Designing an antibody Fv against the plastocyanin-like domain of L-ascorbate oxidase

The surface covered by this antibody Fv was a patch of beta strands on the plastocyanin-like domain of L-ascorbate oxidase from Cucurbita pepo var. melopepo, where hydrophobic side chains lay beside charged ones. All structures and binding outcomes here were computed, not measured.

Target sequence: SQIRHYKWEVEYMFWAPNCNENIVMGINGQFPGPTIRANAGDSVVVELTNKLHTEGVVIHWHGILQRGTPWADGTASISQCAINPGETFFYNFTVDNPGTFFYHGHLGMQRSAGLYGSLIVD

Starting Fv: VH: QVQLQESGPGLVKPSQTLSLTCSFSGFSIGTGILGRGWIRQPSGKGLEWLAYIYNDGDIKYNPSLKSRLTISKDTSKNQVSLKITSVTAADTAVYFCARAFTLLPDYWGQGTLVTVSS VL: DIQMTQSTSSLSASVGDRVTITCRASQRIDDDLAWYQQKPGKAVKLLIYYADTLDSGVPSRFSGSGSGTDYTLTISSLQQEDFATYFCQQFDENSATFGQGTKLEIK

Here is the predicted structure of the unmutated complex.
Amino acid sequence: SQIRHYKWEVEYMFWAPNCNENIVMGINGQFPGPTIRANAGDSVVVELTNKLHTEGVVIHWHGILQRGTPWADGTASISQCAINPGETFFYNFTVDNPGTFFYHGHLGMQRSAGLYGSLIVD
Amino acid sequence: QVQLQESGPGLVKPSQTLSLTCSFSGFSIGTGILGRGWIRQPSGKGLEWLAYIYNDGDIKYNPSLKSRLTISKDTSKNQVSLKITSVTAADTAVYFCARAFTLLPDYWGQGTLVTVSS
Amino acid sequence: DIQMTQSTSSLSASVGDRVTITCRASQRIDDDLAWYQQKPGKAVKLLIYYADTLDSGVPSRFSGSGSGTDYTLTISSLQQEDFATYFCQQFDENSATFGQGTKLEIK
Repeated sequence: SQIRHYKWEVEYMFWAPNCNENIVMGINGQFPGPTIRANAGDSVVVELTNKLHTEGVVIHWHGILQRGTPWADGTASISQCAINPGETFFYNFTVDNPGTFFYHGHLGMQRSAGLYGSLIVD
Repeated sequence: QVQLQESGPGLVKPSQTLSLTCSFSGFSIGTGILGRGWIRQPSGKGLEWLAYIYNDGDIKYNPSLKSRLTISKDTSKNQVSLKITSVTAADTAVYFCARAFTLLPDYWGQGTLVTVSS
Repeated sequence: DIQMTQSTSSLSASVGDRVTITCRASQRIDDDLAWYQQKPGKAVKLLIYYADTLDSGVPSRFSGSGSGTDYTLTISSLQQEDFATYFCQQFDENSATFGQGTKLEIK
């Protein structure tokens, strides 16, 4: 097993399909967000900096079981404090089971604004 | 806004100990595999990692230099220090401090030139 | 132990060109490879890690690729600020070996 460390910045960006500009929430200038690839047994660390100047960010890691804290498998992220504008937070979790999993922003309209992506575990 | 600032002696005589300090600001604490350390670049030559000290207290030294290196941290001052003993002209280089995850330096300082000369 | 070779020490190119810089490992490495940009008097910048992952804040014109022993950094449309020296780096749990660098100069 190994540790995979990713550095993410969340910020607003323009996305202009068919020349119609929309404001979406991107990660490192990417919409939808990056795909994380890992092997079963790996640890994944996401160093997330919130560069949204107006709102907090919380990422929900759908389907990921948190070791030692089963209540924190992503459902507890509803009650988790937001990552404030300008702050950096480290998500750290182990991916035990192969499969395709998803992540998304959990506050307000973040998921609908494009703050989502995939996690592929082999 | 993250910042790294090296501080060093500029000139060191052969056989003496070279001491460097780096101040870090604006960085979150992070996980245990997040480290702070040093890379150097001799004039006209490639980059060479020296040492990293990690949040969990682990230390990694470049094996080729390990016997002469000591890295330490002062958590209260957000500082990391490096000592290199028994320096020679081969230790003349620009010394960079860095934040790293594992052995990958992702934030670097501007570097400080250290010259070893009589 | 692992040596990283950048066979080209200098490249000349014009703004707008597509540029590739290559790096070869002395033995097979997985995706534990990074690319850096160095300009005189400035902090070194990480561009790419895990062979193809852009660091945060790096323009999308930069991309990385490769596997095994052969890796490339590509700049799809060269900008004025991209003239610099580029280093690759292999890293594993006990080794962090840098290539010799490739200087990208204005034609």

Numbering runs sequentially along each chain. Binder residues are marked VH or VL, and unmarked residues belong to the target.

At the start, CDR-H1 covered Ile3, Val45, Thr88 and Phe90. VH Asp106 and VL Asp55 formed salt bridges with Lys7, VH Arg99 with Glu47, and VL Asp31 with Arg4. VL Tyr49 and VL Tyr50 lay against Tyr6 and hydrogen-bonded to the neighboring backbone.

With VL Glu93Arg, in CDR-L3, predicted binding was preserved. The glutamate had made no lasting contact, whereas the arginine reached the backbone of Ser1. A hydrogen bond to a chain terminus, often mobile and solvated, may be worth little. The starting design remained the current lead.

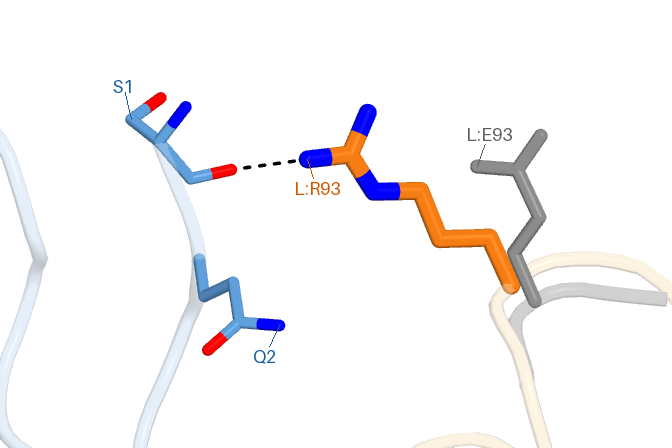
VL Glu93Arg near target Ser1 and Gln2, with the old side chain gray, the new one orange and target residues blue. Only one of the repeated predictions is pictured each time, with dashes for its possible hydrogen bonds; only those that persist from model to model count as bonds in the text.

For VL Ser56Phe, in CDR-L2, binding was expected to hold. The ring kept serine's contact with Glu9 and added Lys7. CDR-H1 also gained packing, but the salt bridge to Arg4 disappeared, perhaps offsetting these gains. The substitution was not kept.

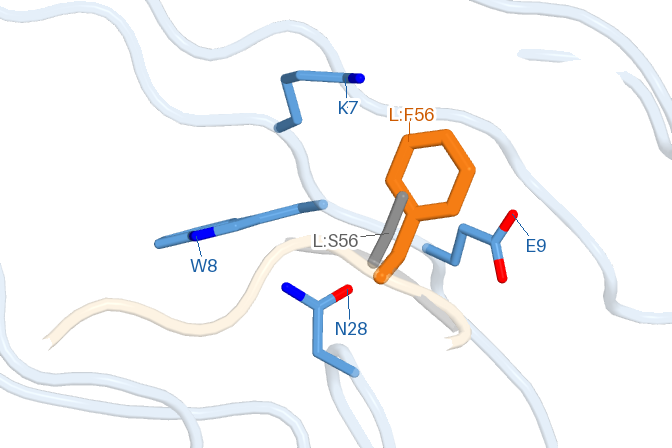
VL Ser56Phe with target Lys7, Trp8, Glu9 and Asn28.

The design combining VH Leu34His, VH Tyr107Asp and VL Tyr50Asp lost predicted strength against the current lead. The original residues had touched Phe90, Lys7 and the Arg4 to Tyr6 stretch, respectively. The Fv now sat differently, with VH His34 against Tyr116, VL Asp50 hydrogen-bonded to His104 and His106, and VH Asp107 without a stable partner. The design was dropped.

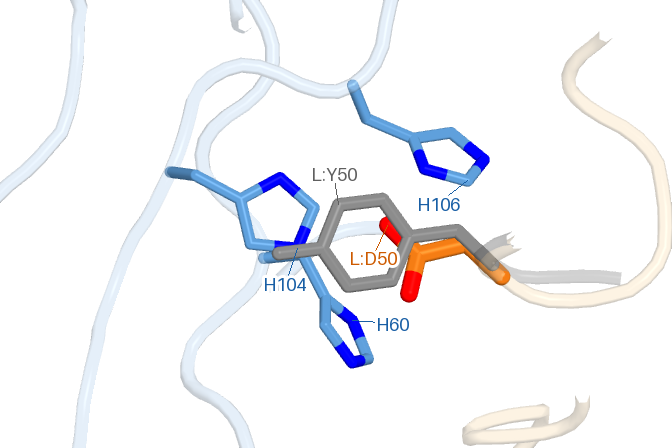
VL Tyr50Asp with target His60, His104 and His106, the earlier binder overlaid on this design's pose.

Incorporating VL Tyr50Asp alone was predicted to reduce affinity sharply, and it was discarded. This CDR-L2 tyrosine had rested on Arg4 and Tyr6 and hydrogen-bonded to the His5 backbone. Without it, the Fv could not be placed reliably. Aspartate probably lacked the reach and flat surface to replace the ring, despite the positive Arg4 nearby.

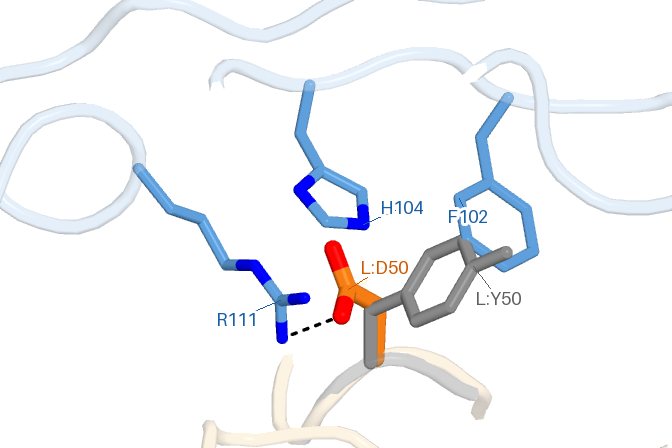
VL Tyr50Asp with target Phe102, His104 and Arg111, the earlier binder overlaid on this design's pose.

Under VH Ser28Pro, VH Ile33Glu and VH Thr102Glu, predicted binding was greatly improved. In CDR-H1, proline gave up serine's hydrogen bond to the Thr88 backbone but lay against both Thr88 and Phe90. VH Glu33 kept the Ile3 contact and added a hydrogen bond to His5, which VH Leu34 now also touched. VH Glu102, in CDR-H3, only grazed Ile3. A stiffer loop and a carboxylate partner for histidine were plausible reasons, though neither was isolated. This became the current lead.

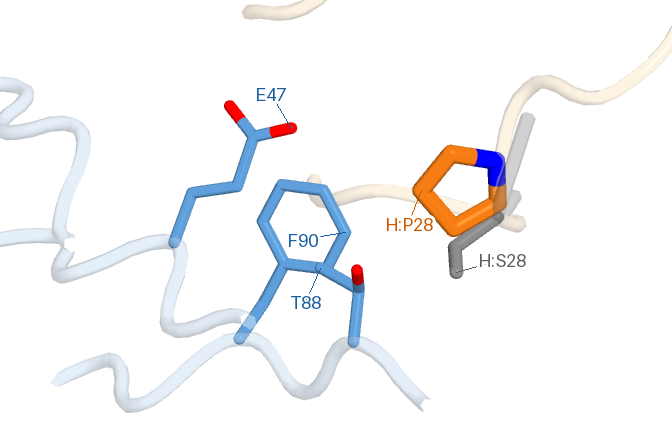
VH Ser28Pro with target Glu47, Thr88 and Phe90.

For VH Pro28Phe, VH Gly30Trp and VH Phe101Trp, binding was expected to fall. VH Phe28 lost proline's hold on Thr88 and Phe90, which VH Ile29 took up. VH Trp30 only brushed Phe90, as glycine had, and VH Thr31 left Asn92. Although VH Trp101 reached Lys7 as well as His5, the added bulk seemed to rearrange contacts more than extend them. None was retained.

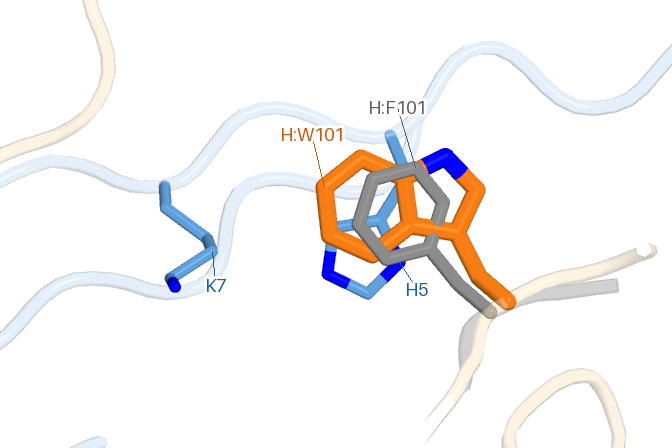
VH Phe101Trp with target His5 and Lys7.

The VL Asp92Tyr design kept the predicted strength of the current lead and was not adopted. Neither side chain at this CDR-L3 position engaged the target consistently. The salt bridge from VL Asp31 to Arg4 was lost, suggesting that it contributed little.

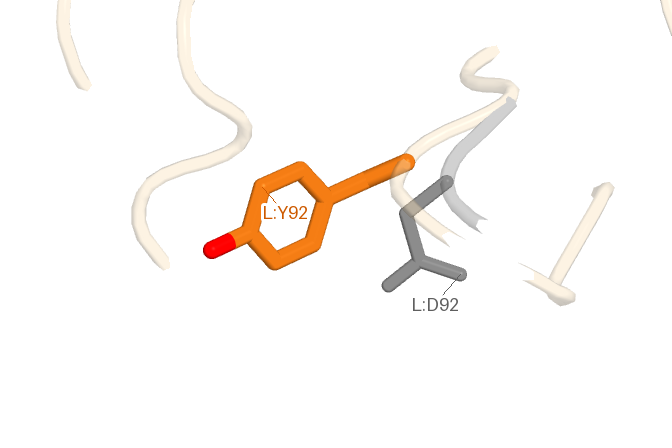
VL Asp92Tyr, with no target residue near enough to draw.

Incorporating VH Thr31Pro, VH Glu33Ile and VH Arg36Trp reduced computed affinity, so the current lead stood. Threonine had touched Val45, Phe90 and Asn92, while proline touched only Phe90. Isoleucine stayed on Ile3 but could not hydrogen-bond to His5, and VH Leu34 came away from His5 and Phe90. VH position 36 had no stable target contact before or after.

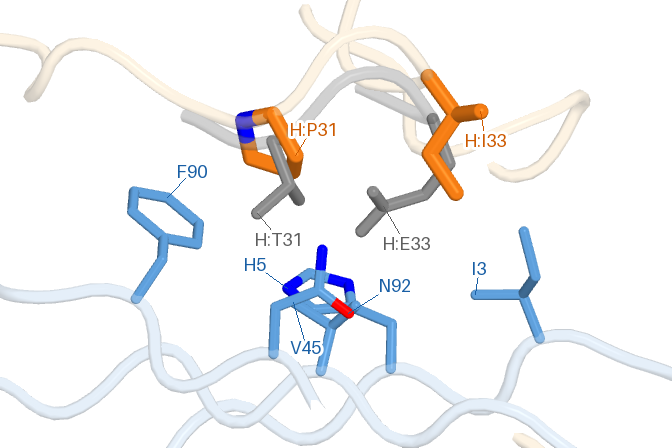
VH Thr31Pro and VH Glu33Ile with target Ile3, His5, Val45, Phe90 and Asn92.

With VH Thr31Pro alone, modelled binding was preserved, and the current lead was unchanged. Contact at this position again narrowed to Phe90, and the Arg4 salt bridge was lost. The preceding decline therefore probably involved VH Glu33Ile, VH Arg36Trp or the combination.

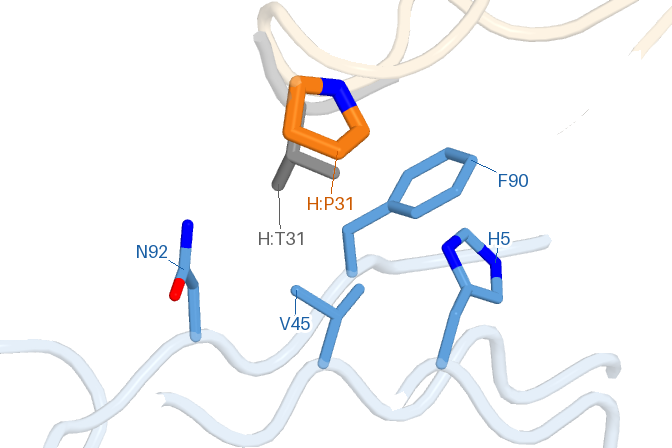
VH Thr31Pro with target His5, Val45, Phe90 and Asn92.

For VH Thr31Ser, VH Leu34Pro and VL Glu93Arg, binding was expected to hold. Serine exchanged threonine's packing for a hydrogen bond to Asn92, and proline covered His5 and Phe90 as leucine had. VL Arg93 and VH Glu102 hydrogen-bonded to the backbone at Ser1 and Ile3, respectively. These gains may have balanced VH Glu33 leaving Ile3 and His5, and VH Tyr107 leaving Lys7. The design was not carried forward.

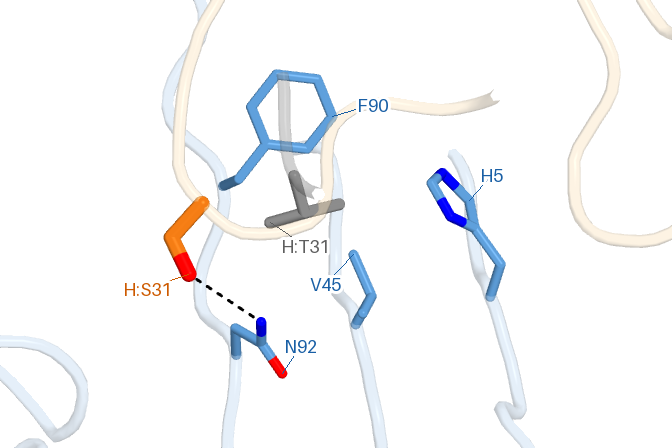
VH Thr31Ser with target His5, Val45, Phe90 and Asn92.

The design carrying VH Gly30Thr, VH Thr31Ser and VH Glu102Tyr lost much of its predicted strength and was set aside. Of the replaced residues, only VH Thr31 had made substantial contact. No dependable pose emerged, so contacts could not explain the loss. Because the serine had just been tolerated in other company, suspicion fell on the loss of the flexible glycine or on the bulky tyrosine.

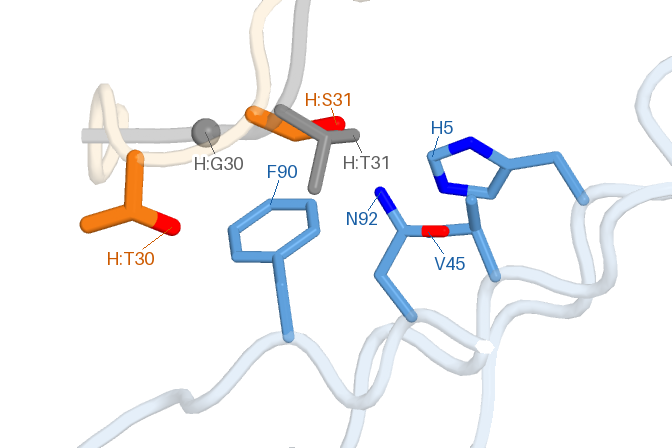
VH Thr31Ser and VH Gly30Thr with target His5, Val45, Phe90 and Asn92.

Incorporating VH Thr31Pro, VH Tyr54Phe and VH Glu102Gln boosted predicted affinity slightly, and this became the current lead. Proline again kept only Phe90 of threonine's partners. VH position 54, in CDR-H2, still made no lasting contact, and glutamine skimmed Ile3 as glutamate had. The contacts did not account for the small gain.

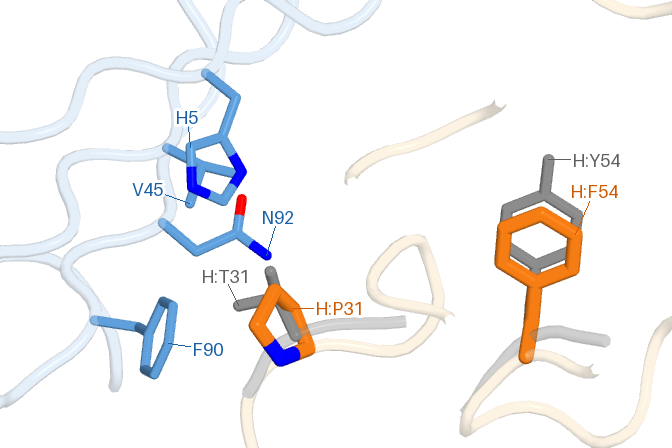
VH Thr31Pro and VH Tyr54Phe with target His5, Val45, Phe90 and Asn92.

Under VH Pro28Asn, VH Gly30Leu and VH Leu34Tyr, predicted binding was severely impaired. Asparagine hydrogen-bonded to the Thr88 backbone but lost Phe90, against which VH Leu30 now lay. VH Tyr34 kept Phe90, added Val45 and hydrogen-bonded to His5. Meanwhile, VH Glu33 lost its bond to His5, and packing was lost between VH Asp106 and Lys7 and between VL Tyr49 and Tyr6. The larger side chains may have displaced more useful interactions. The current lead stayed.

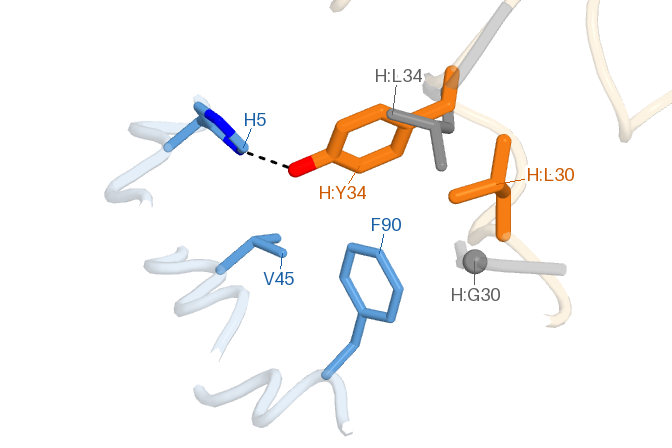
VH Leu34Tyr and VH Gly30Leu with target His5, Val45 and Phe90.

For VL Asp32Asn, in CDR-L1, binding was expected to rise slightly. Aspartate had lightly touched Gln2, and asparagine lightly touched both Gln2 and Arg4. A neutral amide may cost less to shield from water at the interface edge, but such faint contacts left the reason open. This became the current lead.

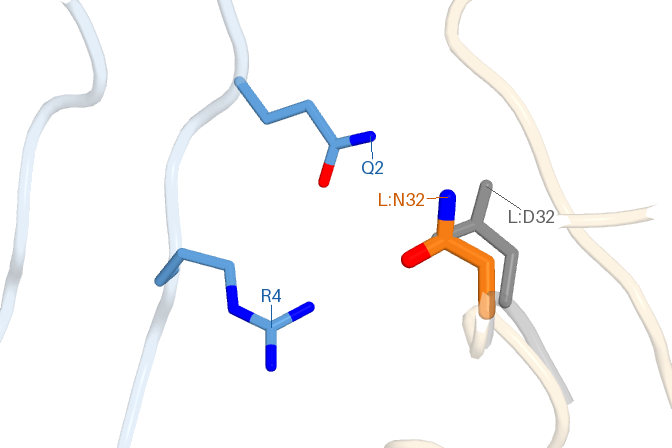
VL Asp32Asn with target Gln2 and Arg4.

The design with VH Ile29Ala, VH Glu33Gln and VL Asn32Gln lost modelled strength and was not kept. VH position 29 stayed at the fringe of Phe90, and VL Gln32 gained a hydrogen bond to Gln2. VH Gln33 retained Ile3 but lost His5, possibly because an amide is a weaker acceptor than a carboxylate. VH Leu34 also left Phe90, and VH Gln102 lost the hydrogen bond it made to the Ile3 backbone in the current lead.

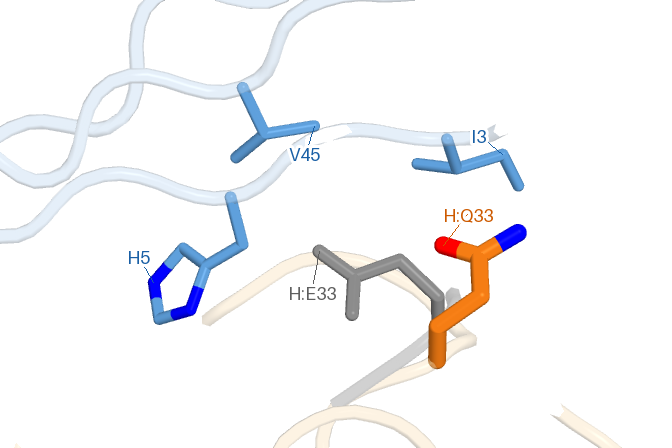
VH Glu33Gln with target Ile3, His5 and Val45.

Incorporating VH Glu33Arg, VL Tyr49Val and VL Ser56Tyr was predicted to reduce affinity greatly, and the design was dropped. Arginine reversed the charge beside His5. Valine removed a framework ring that had lain on Tyr6 and bonded to the Lys7 backbone, and tyrosine replaced a serine bonded to Glu9. With no trustworthy pose, the loss could not be assigned, although another aromatic residue had been tolerated at VL position 56.

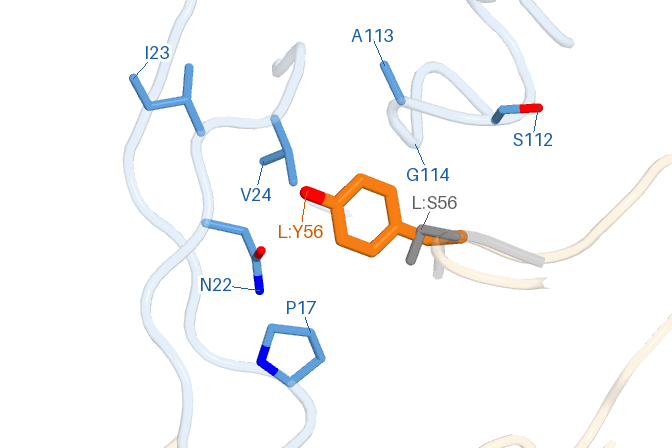
VL Ser56Tyr with target residues including Pro17, Asn22, Ile23 and Ser112, the earlier binder overlaid on this design's pose.

With VH Pro28Phe alone, predicted binding was impaired, and proline was retained. Phenylalanine still touched Thr88 and Phe90, but VH Glu33 lost its hydrogen bond to His5, VH Leu34 left Phe90, and VH Gln102 released the Ile3 backbone. New packing by VH Phe101 and VL Tyr50 did not compensate. Proline's value therefore probably lay in shaping the loop for its neighbors.

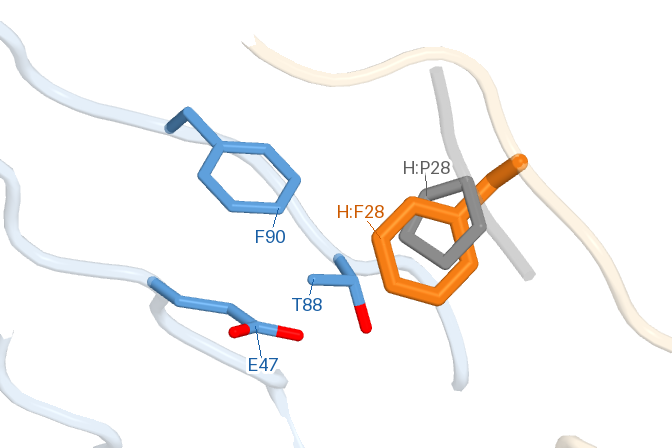
VH Pro28Phe with target Glu47, Thr88 and Phe90.

The best design carried VH Ser28Pro, VH Thr31Pro, VH Ile33Glu, VH Tyr54Phe, VH Thr102Gln and VL Asp32Asn, and was predicted to bind far better than the starting Fv, with a confidently modelled interface.

Final Fv: VH: QVQLQESGPGLVKPSQTLSLTCSFSGFPIGPGELGRGWIRQPSGKGLEWLAYIFNDGDIKYNPSLKSRLTISKDTSKNQVSLKITSVTAADTAVYFCARAFQLLPDYWGQGTLVTVSS VL: DIQMTQSTSSLSASVGDRVTITCRASQRIDDNLAWYQQKPGKAVKLLIYYADTLDSGVPSRFSGSGSGTDYTLTISSLQQEDFATYFCQQFDENSATFGQGTKLEIK

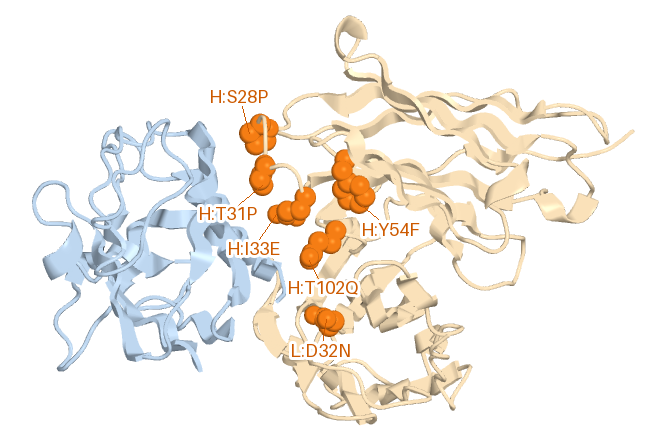
The whole final complex, with the target pale blue, the binder pale orange and side chains that differ from the start as orange spheres.

Overall, the predictions favored a compact CDR-H1 over the patch around Phe90, with proline at VH 28, glycine at VH 30, a small residue at VH 31 and a modest nonpolar one at VH 34. They also favored glutamate at VH 33 beside His5, though its contribution was never isolated. Along the strand from Arg4 to Lys7, the clearest support was for tyrosine at VL 50. Every lead also kept aromatic VL Tyr49, VH Phe101 and VH Tyr107, acidic VH Asp106 and VL Asp55 around Lys7, and VH Arg99 opposite Glu47, although none was tested alone. Asparagine at VL 32 was slightly preferred, while added contacts from VL 56 and VL 93 brought no predicted benefit. The predictions argued against aspartate at VL 50, phenylalanine at VH 28, and combinations that enlarged VH Gly30 or replaced VH Glu33.